Substitutions in a minibinder directed at urease subunit gamma

The target is the gamma subunit of urease, the enzyme that hydrolyzes urea. Its site is a largely helical surface where leucine, alanine and proline side chains lie among charged residues.

Target sequence: MHLSPQEKDKLLIVTAALLAERRLNRGLKLNHPEAVAWLSFLVLEGARDGKSVAELMQEGTTWLSRNQVMDGIPELVQEVQIEAVFPDGTKLVTLHDPIR

The binder has 94 residues and meets this surface with its first two helices.

Starting binder sequence: SELERMERRVAYYLSFIEAYLMNVRELLEEVREKGFTDDAEEIAGEEAFEFYLFYDRLMEVAEEAGLEKYIERAEEVERRFKETMRRIFARKGQ

Predicted structure:
Amino acid sequence: MHLSPQEKDKLLIVTAALLAERRLNRGLKLNHPEAVAWLSFLVLEGARDGKSVAELMQEGTTWLSRNQVMDGIPELVQEVQIEAVFPDGTKLVTLHDPIR
Amino acid sequence: SELERMERRVAYYLSFIEAYLMNVRELLEEVREKGFTDDAEEIAGEEAFEFYLFYDRLMEVAEEAGLEKYIERAEEVERRFKETMRRIFARKGQ
């Protein structure tokens, strides 16, 4: 069995995001790749749920607070940009300064 | 364009391997302060697994797209990653 390029990319993100979720559930702070993976995953799931790009960009600023990530991560993660599959097609979603 | 898409994917993966390098550099400092522990070995193993998962995908896409500057950067990051890991494990049994 061969995974498509899109399936390979999604598997990487989901793997990192599930590890990030386990840390959040334990009350631990996320590091840089965990924060990016978690935000990316939530964009992908929201797109599947039929949320608009505008809704995701607005909601994305509420998904992680500064308290949930390690020191310096908010400043490192100024932008998360990922292509997501919506019911009406693939669109680019950019979260600006998402960790507040 | 397709090339712009591929470059965005590669840049995205590059940010992950750079971050995994930062993680093992922090682990090295912890090992220097507190010594090599079973927890340090487990963490190092997890970081290496995830690093190469992203590194291999990065290289596959970058080579397909002819993105030479990304290939060169990724190889530099890997060299530093391996050196950092070697320094961590040099303290095993000390």

Nothing here has been measured, and all structures and effects on binding are a model's predictions. Each mutant is made from and compared with the template, meaning the best design up to that point.

The first mutant has leucine in place of Tyr12, a residue of binder helix 1 that lies against target Ile13 and hydrogen-bonds to target Ser40. The substitution is predicted to weaken binding. No reliable pose emerges, so the cause is uncertain, but leucine lacks both the ring and the hydroxyl.

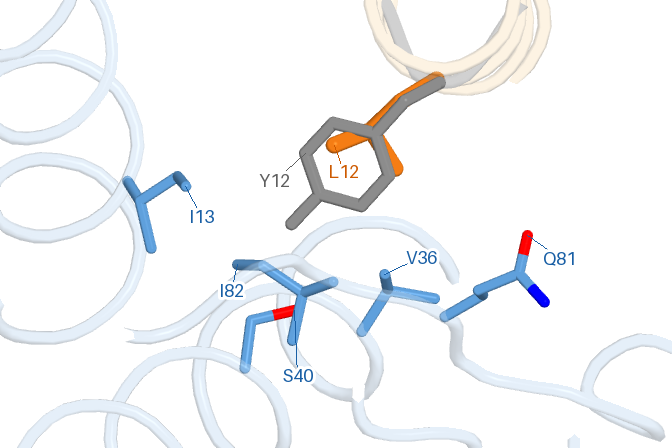
Leucine (orange) in place of Tyr12 (gray), overlaid on the template pose, with target residues including Ile13, Val36 and Ser40 in blue. In every panel, a dashed line is a polar contact in that particular model; the description keeps to bonds found in a majority of the models.

Lysine in place of Asn23 alters a helix 1 residue that only grazes target Asn31 and Pro33. The predicted effect is negative. The complex cannot be modelled with confidence, and a longer, charged side chain may fit poorly here.

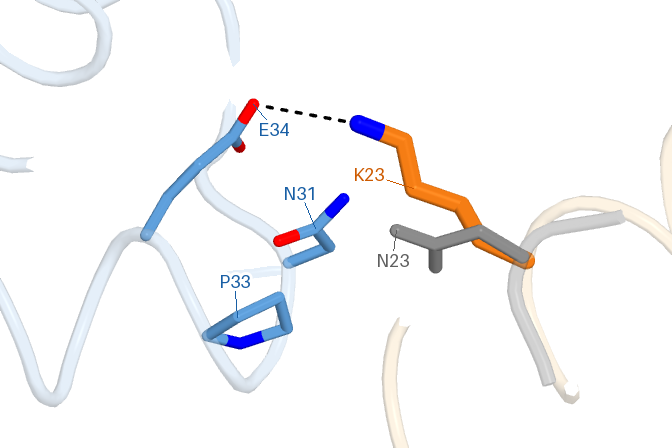
Lysine in place of Asn23, with target Asn31, Pro33 and Glu34.

Alanine in place of Arg8, also on helix 1, removes a side chain that forms a salt bridge with target Glu83. Binding is predicted to weaken. Loss of the charge pair is a plausible cause, although the mutant's placement is uncertain.

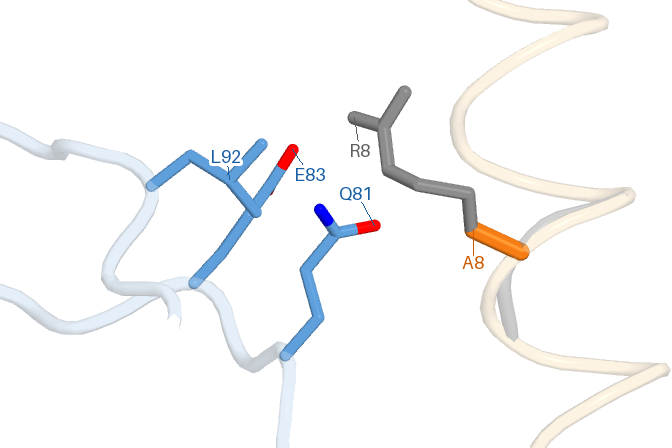
Alanine in place of Arg8, overlaid on the template pose, with target Gln81, Glu83 and Leu92.

Methionine in place of Asn23 returns to the binder position at the edge of target Asn31 and Pro33. This mutant is predicted to bind more weakly and has no dependable pose. Since methionine is neutral, added length or loss of the amide would explain both it and lysine better than charge does.

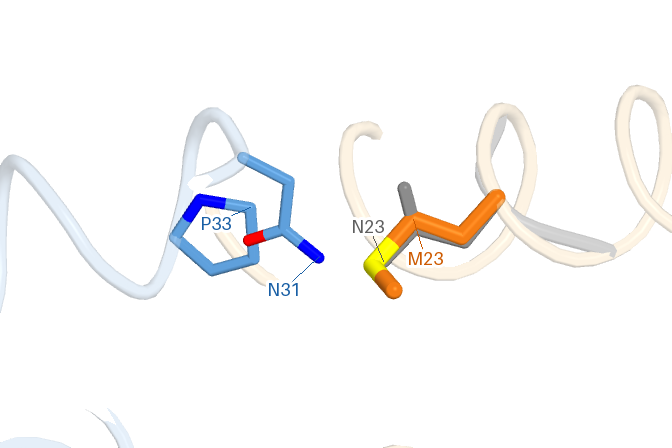
Methionine in place of Asn23, overlaid on the template pose, with target Asn31 and Pro33.

On binder helix 2, methionine in place of Ile43 changes a residue with no consistent target contact. The predicted effect is positive, and Met43 enters the template. It rests against target Arg26, while binder Tyr13 stops packing against target Asp9. The longer, unbranched chain probably reaches the hydrocarbon part of the arginine more easily than isoleucine can.

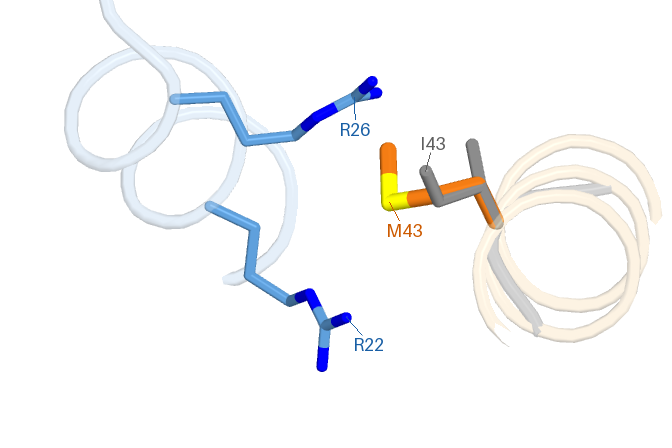
Methionine in place of Ile43, with the earlier binder overlaid on the new pose beside target Arg22 and Arg26.

Histidine in place of Phe16 exchanges a helix 1 ring that sits on target Ala16, Pro33 and Ala37. It is predicted to weaken binding greatly. The new contacts are unresolved, but a smaller, polar ring is likely a poor match for this nonpolar patch.

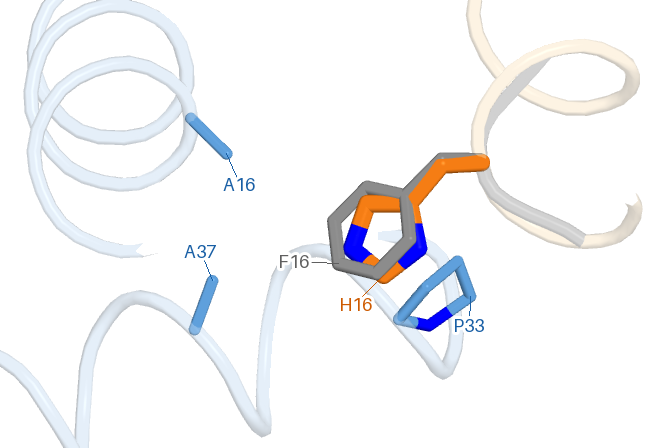
Histidine in place of Phe16, overlaid on the template pose, with target Ala16, Pro33 and Ala37.

Glycine in place of Leu53 removes a helix 2 side chain that touches target Leu12 and Thr15. The predicted effect is negative, with no trustworthy pose. Glycine presumably gives up that packing and may also loosen the helix.

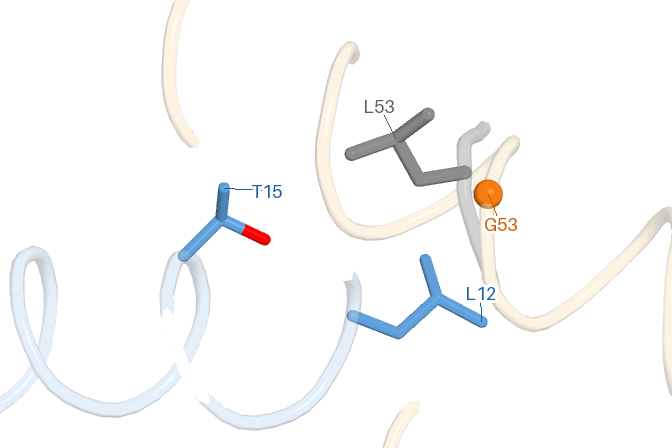
Glycine in place of Leu53, with target Leu12 and Thr15.

The next mutant has phenylalanine in place of Asn23, which in the current template lies along target Arg23 and hydrogen-bonds to it and to target Glu34. A large weakening of binding is predicted. No clear arrangement results, but a bulky ring cannot replace the amide's hydrogen bonds and may crowd its partners.

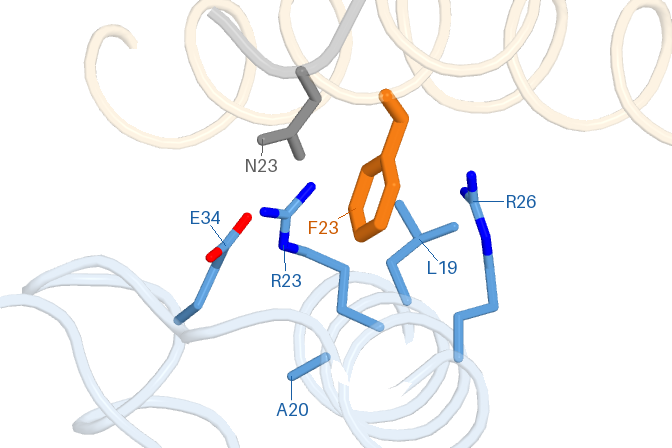
Phenylalanine in place of Asn23, with target residues including Leu19, Arg23 and Glu34.

Glutamate in place of Met43 puts a negative charge where the binder leans on target Arg26. The predicted effect is strongly negative. Although a salt bridge might seem possible, no convincing complex forms, which suggests that nonpolar packing is what this position supplies.

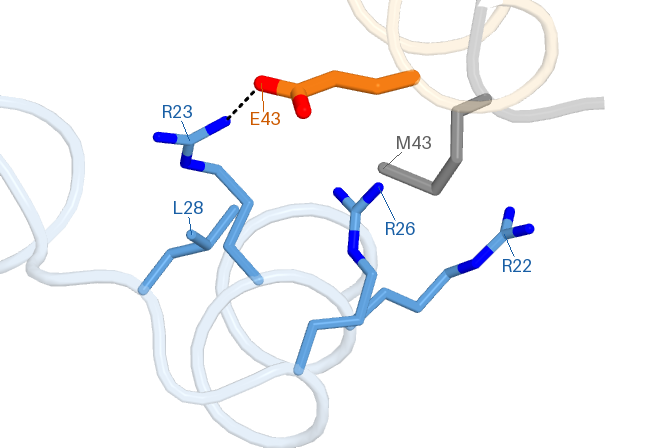
Glutamate in place of Met43, with target Arg22, Arg23, Arg26 and Leu28.

Glutamine in place of Glu42 neutralizes a helix 2 residue that forms a salt bridge with target Arg22. This is predicted to weaken binding. The glutamine keeps no regular contact with the target, and because the two side chains are similar in shape, the charge is probably what matters.

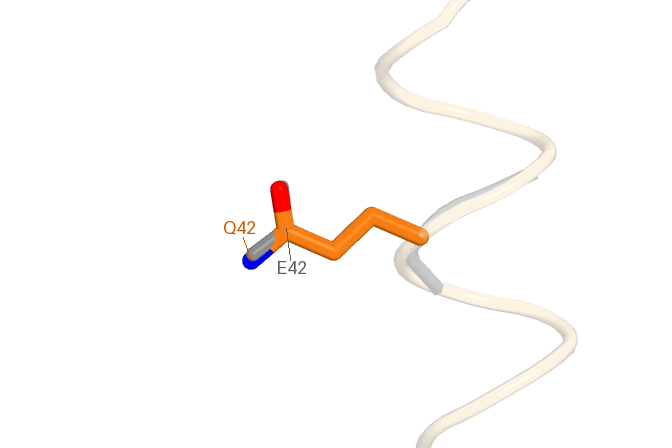
Glutamine in place of Glu42, with the earlier binder overlaid on the new pose and no target residue near enough to draw.

Phenylalanine in place of Leu53 enlarges the binder side chain facing target Leu12 and Thr15. Binding is predicted to weaken sharply, and the pose is uncertain. Taken with the glycine mutant, this suggests a space suited to a medium-sized aliphatic group.

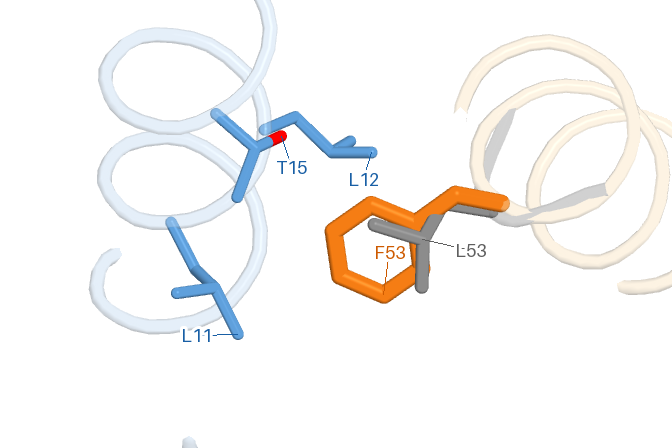
Phenylalanine in place of Leu53, with target Leu11, Leu12 and Thr15.

Leucine in place of Glu46 changes a helix 2 residue that both lies against target Arg22 and pairs with its charge. The substitution is predicted to strengthen binding greatly, and Leu46 joins Met43 in the template. The leucine packs against target Leu19. Covering this nonpolar side chain seems to be worth more than the salt bridge, perhaps because binder Glu42 can still pair with the arginine.

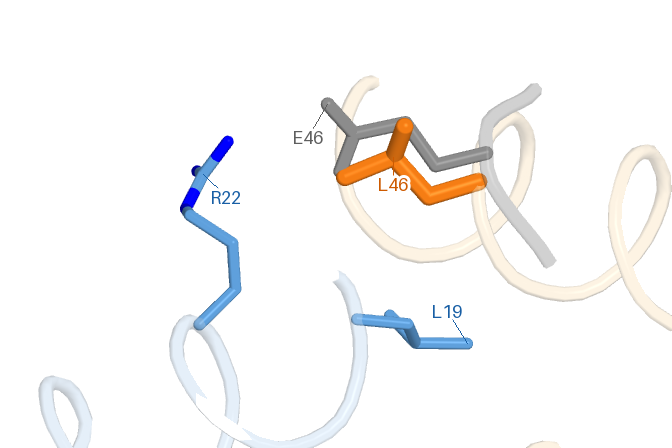
Leucine in place of Glu46, with target Leu19 and Arg22.

Lysine in place of Met43 brings a positive charge to the contact with target Arg26. The predicted effect is large and negative, and the binder cannot be placed reliably. Repulsion may contribute, but as glutamate also fares badly, a preference for an uncharged chain is the simpler inference.

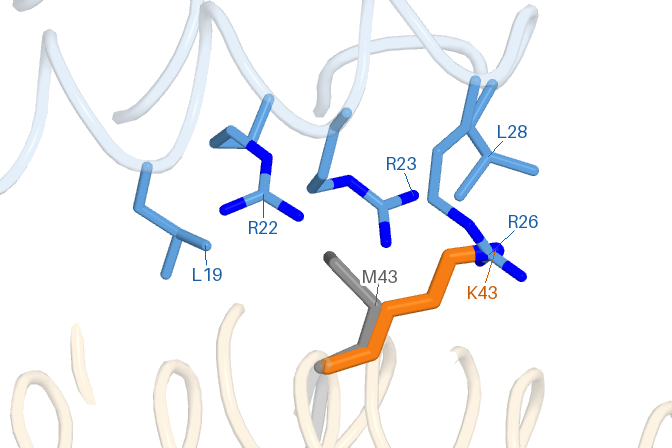
Lysine in place of Met43, overlaid on the template pose, with target residues including Arg22, Arg23 and Arg26.

Serine in place of Glu26 shortens a helix 1 residue that forms a salt bridge with target Arg23. Predicted binding is essentially unchanged, and the template keeps glutamate. Serine makes no lasting target contact, so this bridge appears dispensable, possibly because water competes for the charges.

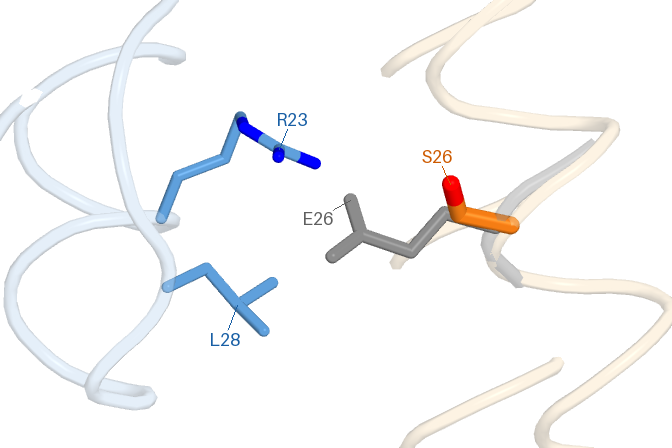
Serine in place of Glu26, with target Arg23 and Leu28.

Glycine in place of Ser15 alters a helix 1 residue that just brushes target Pro33. It is predicted to weaken binding severely. Glycine makes the same marginal contact, so the interface does not explain the result. Its flexibility may destabilize the helix next to binder Phe16.

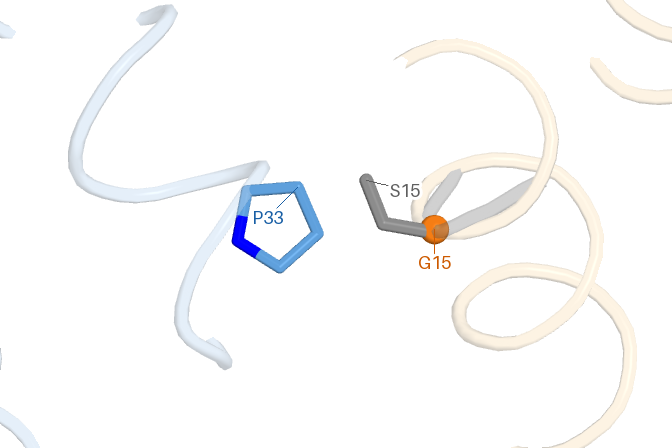
Glycine in place of Ser15, with target Pro33.

Tyrosine in place of Asn23 replaces the binder amide that now touches target Arg23 and hydrogen-bonds to target Glu34. The predicted effect is strongly negative, and the bound geometry is unclear. Every replacement tried here is larger than asparagine and lacks its amide, pointing to a need for a compact polar group.

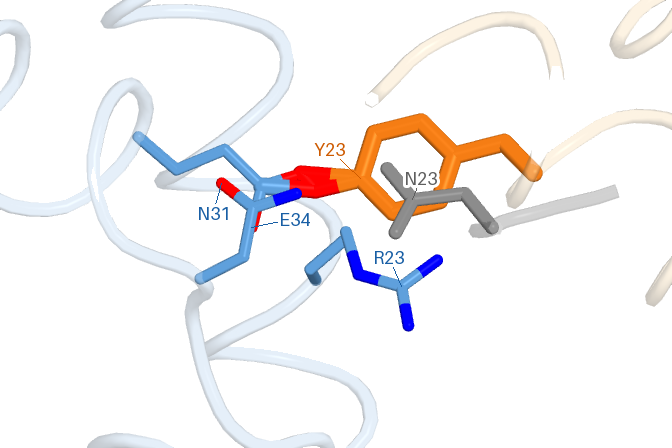
Tyrosine in place of Asn23, with target Arg23, Asn31 and Glu34.

Phenylalanine in place of Tyr12 takes the hydroxyl from a binder ring that, in this template, only skims target Ile13. Binding is predicted to strengthen, and Phe12 is retained. It has no persistent target contact to account for the gain. Together with the leucine result on the starting design, this may mean that the ring is useful, perhaps within the binder, while the hydroxyl is not.

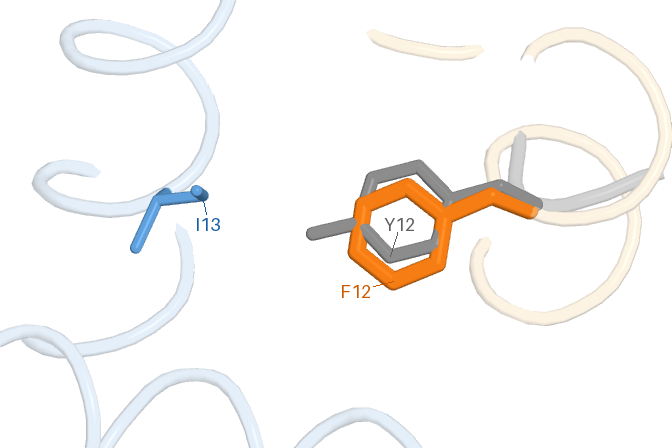
Phenylalanine in place of Tyr12, with target Ile13.

The best design of the series combines Phe12, Met43 and Leu46. It has a confidently modelled interface and is predicted to bind far more strongly than the starting design.

Final binder sequence: SELERMERRVAFYLSFIEAYLMNVRELLEEVREKGFTDDAEEMAGLEAFEFYLFYDRLMEVAEEAGLEKYIERAEEVERRFKETMRRIFARKGQ

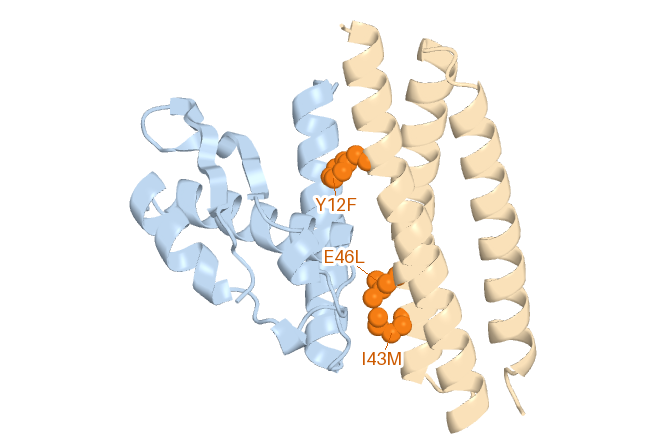
The final complex, with the target in pale blue, the binder in pale orange and the side chains of binder Phe12, Met43 and Leu46 as orange spheres.

Against this target, the predictions favor a closely fitted nonpolar center. On the binder, that means a nonpolar ring at position 16 for target Ala16, Pro33 and Ala37, leucine at 46 for target Leu19 and Arg22, and a medium aliphatic chain at 53 for target Thr15. A flexible, uncharged methionine at binder position 43 suits target Arg22 and Arg26. Binder Tyr13, Tyr20 and Phe54 extend the modelled packing over target Leu12, Ala16 and Leu19, although no mutant tests them.

Around this center, the predictions favor a compact amide at binder position 23, hydrogen-bonded to target Arg23 and Glu34, and a negative charge at binder position 42 for target Arg22. Phenylalanine is preferred at binder position 12, and the charge of binder Glu26 appears optional. Binder Arg8 is favored over alanine in the starting design, though its salt bridge is absent from the final model. The binder changes that the predictions advise against are histidine at 16, larger residues at 23, either charge at 43, added bulk at 53, leucine at 12, and glycine at the helical positions 15 and 53.